Designing a minibinder against cobyrinic acid ac-diamide synthase

The site on cobyrinic acid ac-diamide synthase from Desulfovibrionaceae posed a problem of mixed chemistry. Leucine, methionine and tyrosine side chains offered nonpolar surface, but among them lay charged and polar groups, which are costly to bury without a partner. An 87-residue helical binder had to accommodate both. All structures and outcomes here were computed by predicting each complex and rating its interface, and none was measured.

Target sequence: MGKIIAVVNNKGGVGKTTITVNLGHALTNRGSDVLIVDMDNQCNATSNFFQQVPDETLYELLDGDGLDPGKCIYPTPYDRLFFLPNTEDSGGLEPLFMAREDRGYSLLQQRLRDYVNQKYDFTIIDCPPNLGLFTLQAMTAADFVICPVTGGSKYAAVGLDRTINTIKYVQESLNPSLRFLRLVLNQIDRREGVDRAFITSAMINYPGLVFDTMIPRCTAVKQAEALGQTVIRAAPKATATIKFRKLALELLDMFQE

Starting binder: MTPREILDRALRVVGRIIQAIIQNPDLRSFLISMLILIAADKEDSEETRREYLEEAERDTARYSPEEREQVMDVLRRALDEVRELRR

The two are predicted to dock like this:
Amino acid sequence: MGKIIAVVNNKGGVGKTTITVNLGHALTNRGSDVLIVDMDNQCNATSNFFQQVPDETLYELLDGDGLDPGKCIYPTPYDRLFFLPNTEDSGGLEPLFMAREDRGYSLLQQRLRDYVNQKYDFTIIDCPPNLGLFTLQAMTAADFVICPVTGGSKYAAVGLDRTINTIKYVQESLNPSLRFLRLVLNQIDRREGVDRAFITSAMINYPGLVFDTMIPRCTAVKQAEALGQTVIRAAPKATATIKFRKLALELLDMFQE
Amino acid sequence: MTPREILDRALRVVGRIIQAIIQNPDLRSFLISMLILIAADKEDSEETRREYLEEAERDTARYSPEEREQVMDVLRRALDEVRELRR
Repeated sequence: MGKIIAVVNNKGGVGKTTITVNLGHALTNRGSDVLIVDMDNQCNATSNFFQQVPDETLYELLDGDGLDPGKCIYPTPYDRLFFLPNTEDSGGLEPLFMAREDRGYSLLQQRLRDYVNQKYDFTIIDCPPNLGLFTLQAMTAADFVICPVTGGSKYAAVGLDRTINTIKYVQESLNPSLRFLRLVLNQIDRREGVDRAFITSAMINYPGLVFDTMIPRCTAVKQAEALGQTVIRAAPKATATIKFRKLALELLDMFQE
Repeated sequence: MTPREILDRALRVVGRIIQAIIQNPDLRSFLISMLILIAADKEDSEETRREYLEEAERDTARYSPEEREQVMDVLRRALDEVRELRR
């Protein structure tokens, strides 16, 4: 019934949190019930919603025998949008996972997947900016991966290849049902030749695997983040907001039928 | 060995080395992430090895010379270990 989407890339600064939060909000405006899960112990998504981290977070879900998921999921100021926060302390779980015989790959799947798929239309996981154990947990629990990428650097292509290889590896070893859904091109400025070349390269190298909707470089996004708001709330007419709404519609159209 | 078994074995062996040598938790997480990338990569060329090493140098530039040297030593061992496990 519900679908779990992991937002994944090997590099920081590609706007994973921005994509996660604003796509999630845009989906609720189309009538979906949406959960955002922060799996990054830097807590960038959590800090958008909470001044002070709640007592029950992803840490308690993944520690020991695991907390009931319903006790670590919270409402947000946005209708139909819910949030599972993280804490910086969750980085301390990684050594404990490494000590387990099974490395904890399936913990998120075992403890969260059935609950969220019964309650939400979409669960969107904001992964850490690396392809470590937490990202493996997210992809083991997920149905789909979305990969944000930015232009303006020749190194963007190398990080993307490694992300794709890791997705295939997870499909072969941990979650055969996992599907790479789409790249989303983020922070695009079509006036720059480097960004135009990047768009062309992405379309050639990943045919049929790039969202038609691209997210522009937009100062309104940074301004909204400073206010602790989605750009959809803070700047409803901004170009980025229009694009996030179109991205949500494009996503929903993929699941019609 | 299956891809799952290679990953599990690499994390067991190299993960213990990471925990013993690398004290900074951020660098431990970085190295675990690199190990997963190396295990997932089916290519085993000297060019690919050099690309991983160069990436690690760029990504750890803000750390002390001693920390960077430790990261590079462990990463070289990780590359060697995964190669051995595939043989």

Initially, the binder's first helix laid Leu7 and Leu11 against target Tyr105, while the second set Ile32, Ile36 and Leu37 against target Met98 and a cluster of leucines. The third helix met target Arg162.

The first candidate combined Arg4→Lys, Ile36→Val and Lys42→Pro, and scored far below the starting design. Val36 kept target Leu136 but no longer reached Gly132 or Leu133. Lys4 left target Tyr105 and Leu174 for Ser173, Pro42 gave up a salt bridge to target Glu172, and binder Leu7 and Leu11 lost target Tyr105. Thinner nonpolar packing was a likely cause, though no single change could be blamed.

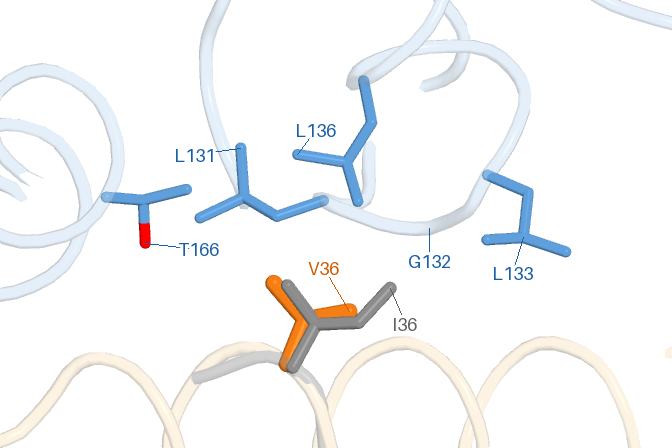
Ile36→Val is shown with target Leu131, Gly132, Leu133 and Leu136, with the old side chain gray, the new one orange and target residues blue. Each close-up shows one of several predicted models, with close polar atoms joined by dashes; a bond that most other predictions lack is treated as absent in the text.

Leu37→Tyr, in the second helix, greatly reduced predicted binding. Leucine had rested against target Leu131. Tyrosine kept that contact, hydrogen-bonded to the same residue's backbone and reached target Arg162. These gains did not explain the result, although the ring may have been too bulky for the position.

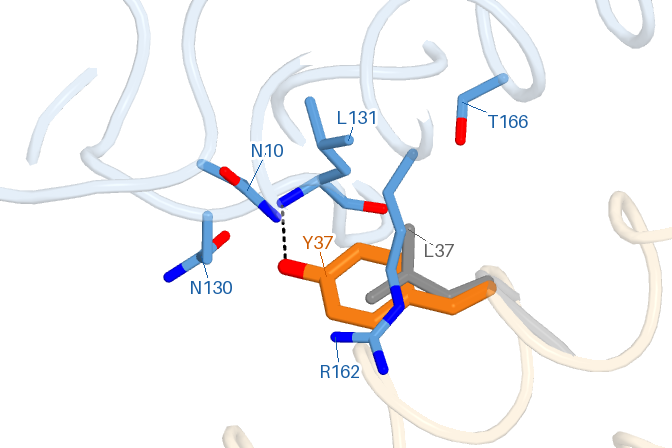
Leu37→Tyr is shown with target Asn10, Leu131 and Arg162.

With Lys42→Pro alone, predicted binding was essentially unchanged. This loop residue traded its salt bridge with target Glu172 for contact with Asn165. The bridge therefore seemed dispensable, which suggested that the first candidate's decline involved binder position 4, position 36 or both. The starting sequence remained the working design.

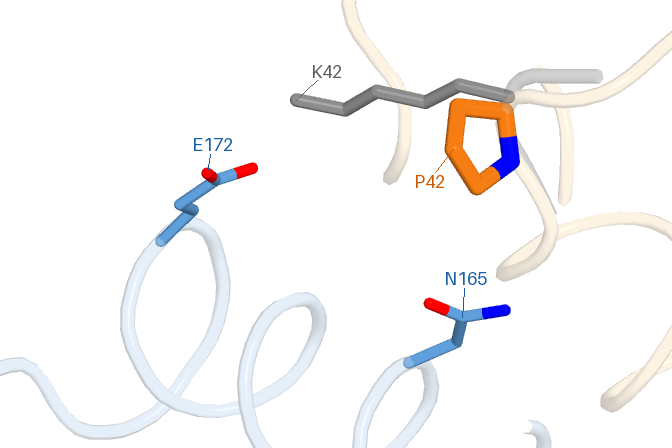
Lys42→Pro is shown with target Asn165 and Glu172.

Arg4→Val, Asp8→Pro and Leu11→Phe together were computed to be strongly unfavorable. The original first-helix residues had all met target Tyr105, with Asp8 hydrogen-bonding to it and to target Arg103. The candidate could not be placed reliably, so its contacts were unknown. Proline may have distorted the helix, or phenylalanine crowded the interface.

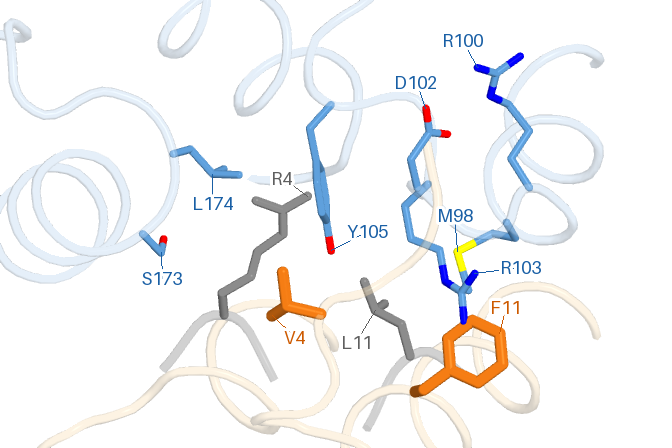
Arg4→Val and Leu11→Phe are overlaid on the earlier pose beside target Met98, Arg103, Tyr105 and Leu174.

Predicted affinity decreased with Arg4→Met, Leu7→Glu, Leu37→Ser and Lys42→Gln. Glu7 hydrogen-bonded to target Tyr105 and Tyr169, where leucine had simply packed, but binder positions 4, 8 and 11 lost interactions with that Tyr105. Ser37 only grazed target Leu131, and Gln42 hardly reached target Glu172. The new polar bonds perhaps failed to repay the lost packing and the cost of partly burying a carboxylate.

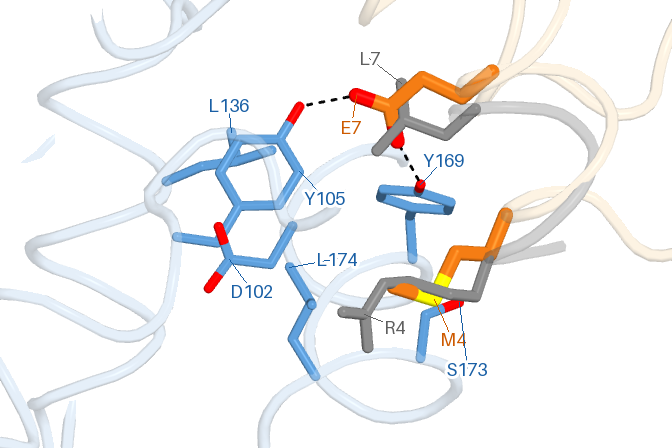
Leu7→Glu and Arg4→Met are shown with target Tyr105, Tyr169, Ser173 and Leu174.

A candidate carrying Ala39→Val, Glu47→Ala and Arg62→Glu scored far below the working design. Ala39 had only brushed target Tyr169, while Glu47 in the third helix and Arg62 in a loop had no lasting target contact. No dependable binding arrangement emerged, and the old contacts did not explain why.

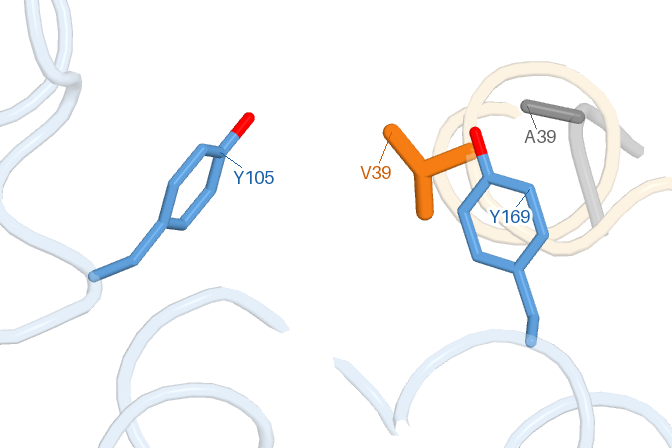
Ala39→Val is overlaid on the earlier pose beside target Tyr105 and Tyr169.

Tyr52→Thr, in the third helix, improved predicted binding. The tyrosine had lain against target Arg162, whereas threonine hydrogen-bonded to it, and binder Asp41 gained a salt bridge to the same arginine. Replacing tyrosine probably let that arginine settle more favorably against the binder. This candidate became the working design.

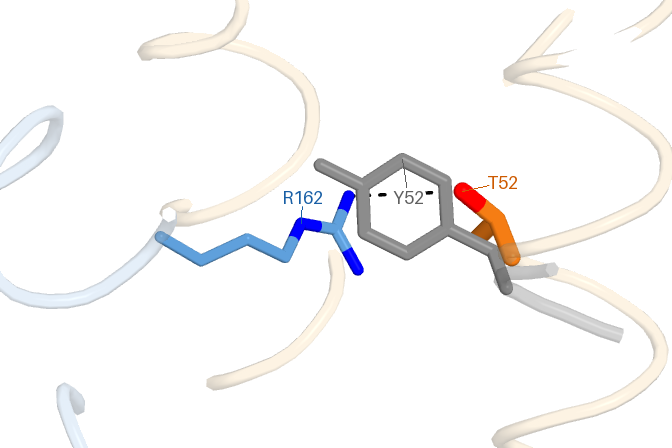
Tyr52→Thr is shown with target Arg162.

With Ile6→Lys, Ile32→Tyr, Ser33→Asn and Ala40→Gly, predicted affinity decreased sharply. Ile32 had packed against target Glu94 and Met98, and Ala40 against target Thr166 and Tyr169, while Ile6 and Ser33 made only glancing contacts. The new complex was too uncertain to interpret. Larger side chains on the second helix's binding face, or a helix-loosening glycine, were plausible causes.

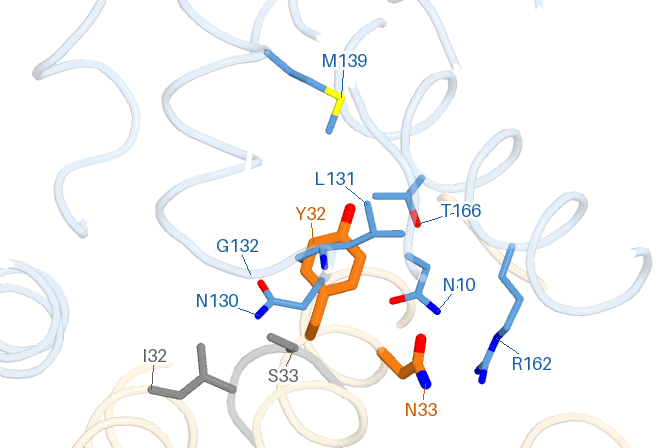
Ile32→Tyr and Ser33→Asn are overlaid on the earlier pose beside target Asn130, Leu131 and Gly132.

The combination of Arg4→Lys, Ile32→Val, Leu37→Gln and Thr52→Phe scored above the working design and replaced it. Gln37 preserved leucine's packing against target Leu131 and Arg162 and added a hydrogen bond to target Asn10. Lys4 still met target Tyr105 and Leu174, Val32 still met target Glu94 and Met98, and Phe52 exchanged the hydrogen bond to target Arg162 for packing. Elsewhere, binder Ser33 bonded to the backbone of target Leu131, and binder Gln19 reached target Pro95. Adding hydrogen bonds while keeping the packing may have helped, but no change was isolated.

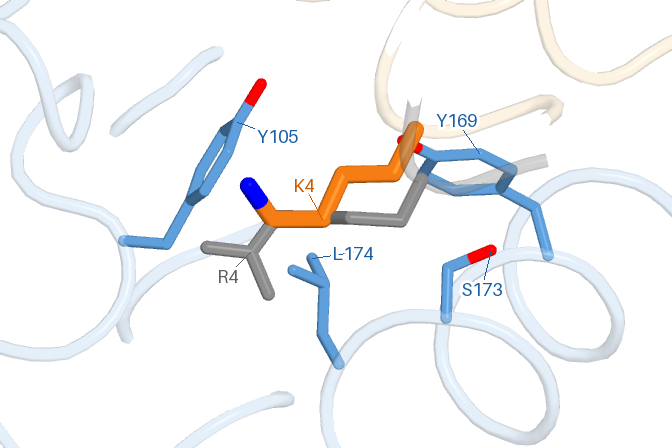
Arg4→Lys is shown with target Tyr105, Tyr169, Ser173 and Leu174.

Pro25→Arg, Ala39→Val and Lys42→Pro were together computed to be favorable, and all were carried forward. Early in the second helix, Arg25 reached target Gly91, where proline had had no stable partner. Val39 lightly touched target Tyr169, and Pro42 gave up the bridge to target Glu172. Binder Val32 and Ala40 gained target Leu133 and Asn165, respectively, suggesting that the set seated this helix more closely.

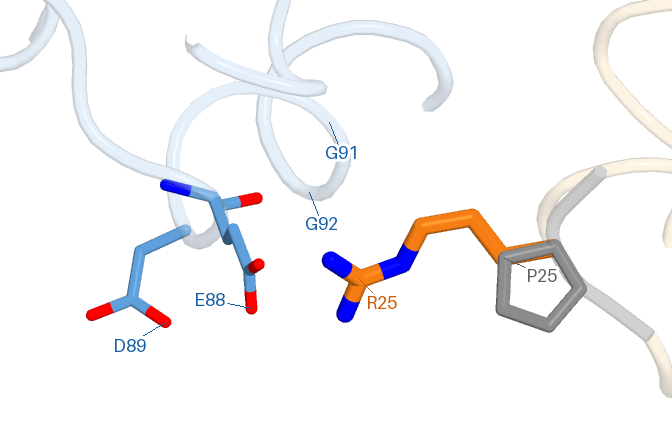
Pro25→Arg is shown with target Glu88, Asp89, Gly91 and Gly92.

Predicted binding was greatly reduced by Lys4→Met, Arg12→Asp, Val32→Asp and Val39→Asn. Asp12 formed a salt bridge with target Arg103, but Asp32 lost valine's packing against target Glu94, Met98 and Leu133 and put a negative charge beside that glutamate. Met4 shifted from target Tyr105 and Leu174 to Tyr169, which Asn39 only skimmed. The charge at position 32 seemed the likeliest cause, though it was not tested alone.

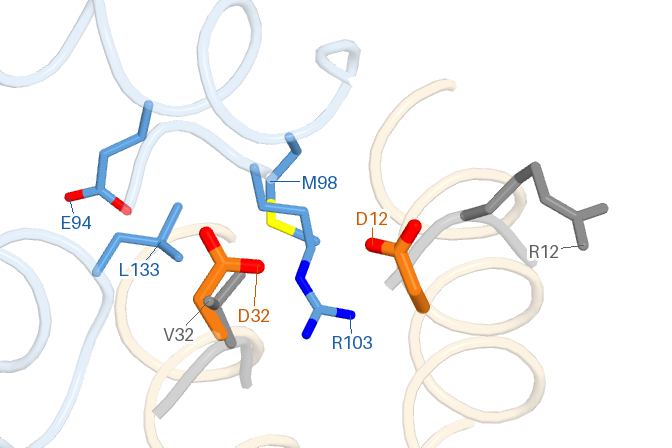
Val32→Asp and Arg12→Asp are shown with target Glu94, Met98, Arg103 and Leu133.

Gln19→Val, in the first helix, scored about level with the working design and was not kept. Valine retained target Pro95 but lost Met98. Gains elsewhere around target Tyr169 and Ser173 may have offset losses at target Leu133, Asn165 and Lys11.

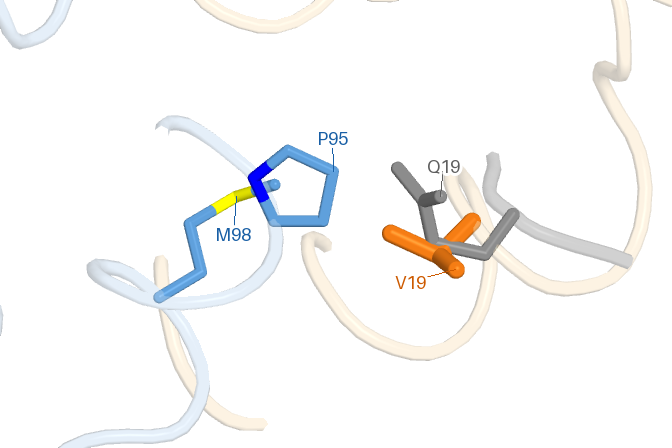
Gln19→Val is shown with target Pro95 and Met98.

After Arg12→Tyr, Ile36→Glu and Arg58→Ala, predicted affinity decreased steeply. Arg12 had sat near target Arg103, Ile36 had covered target Gly132, Leu133 and Leu136, and Arg58 had leaned on target Tyr155. The prediction gave no trustworthy placement. A carboxylate among the target's leucines was probably costly, but the other changes could have contributed.

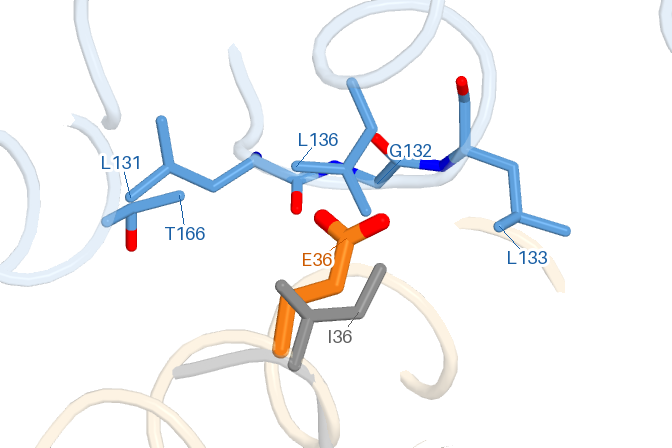
Ile36→Glu is overlaid on the earlier pose beside target Gly132, Leu133 and Leu136.

Arg12→Glu left predicted binding about the same and was not adopted. It replaced a close approach of like charges with a salt bridge to target Arg103, while binder Ala40 lost target Asn165. Water may have screened this charge pair enough that its sign mattered little.

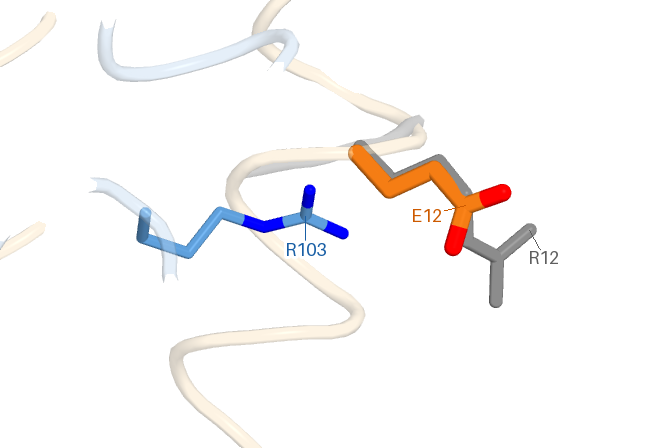
Arg12→Glu is shown with target Arg103.

A candidate with Lys4→Pro, Gln19→Gly, Arg25→Pro and Thr48→Val scored below the working design. Pro4 touched target Ser173 in place of Tyr105 and Leu174, Gly19 lost target Pro95 and Met98, and Pro25 lost target Gly91. Binder position 48 had no regular partner before or after. The decline plausibly reflected several packing losses adding up.

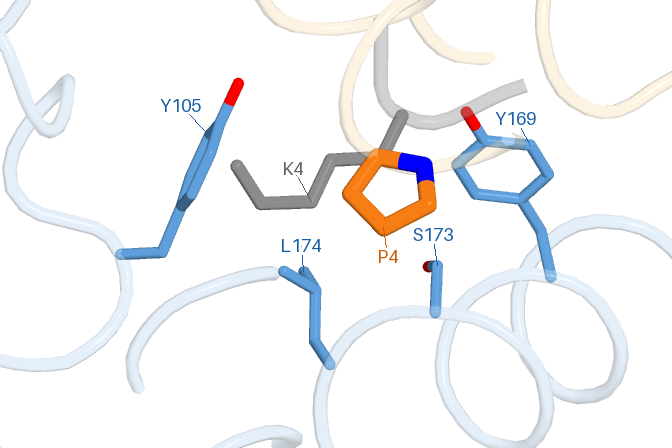
Lys4→Pro is shown with target Tyr105, Tyr169, Ser173 and Leu174.

The best design overall differed from the start by Arg4→Lys, Pro25→Arg, Ile32→Val, Leu37→Gln, Ala39→Val, Lys42→Pro and Tyr52→Phe. It scored far above the starting design, and its interface was predicted with confidence.

Final binder: MTPKEILDRALRVVGRIIQAIIQNRDLRSFLVSMLIQIVADPEDSEETRREFLEEAERDTARYSPEEREQVMDVLRRALDEVRELRR

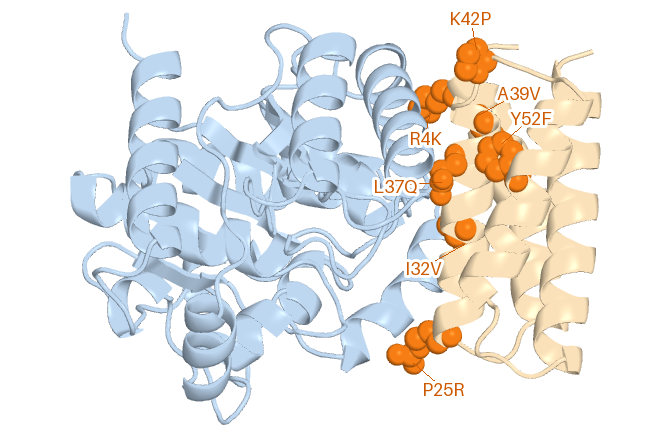
The whole final complex is shown with the target pale blue, the binder pale orange and the side chains that differ from the start as orange spheres.

The predictions favored a binder with an aliphatic core: leucines at positions 7 and 11 against target Tyr105, valine or isoleucine at 32 against target Met98, and isoleucine at 36 against target Leu133 and Leu136. Around it, the higher-scoring designs had lysine or arginine at 4 reaching target Leu174, Asp8 bonding to target Tyr105, and a small Ala40 against target Tyr169. The best also had Ser33 and Gln37 bonding to the target's loops, Arg25 reaching target Gly91, and Phe52 meeting target Arg162, where threonine also served. Most of these preferences were inferred from grouped changes.

The clearest thing to avoid, by prediction, was tyrosine at binder position 37. Acidic residues at 7, 32 or 36, aromatic rings at 11 or 32, and new prolines or glycines in the contacting helices appeared only in lower-scoring combinations. Salt bridges to target Arg103 or Glu172 made little computed difference, so the predictions favored preserving the nonpolar packing and adding hydrogen bonds where they left it intact.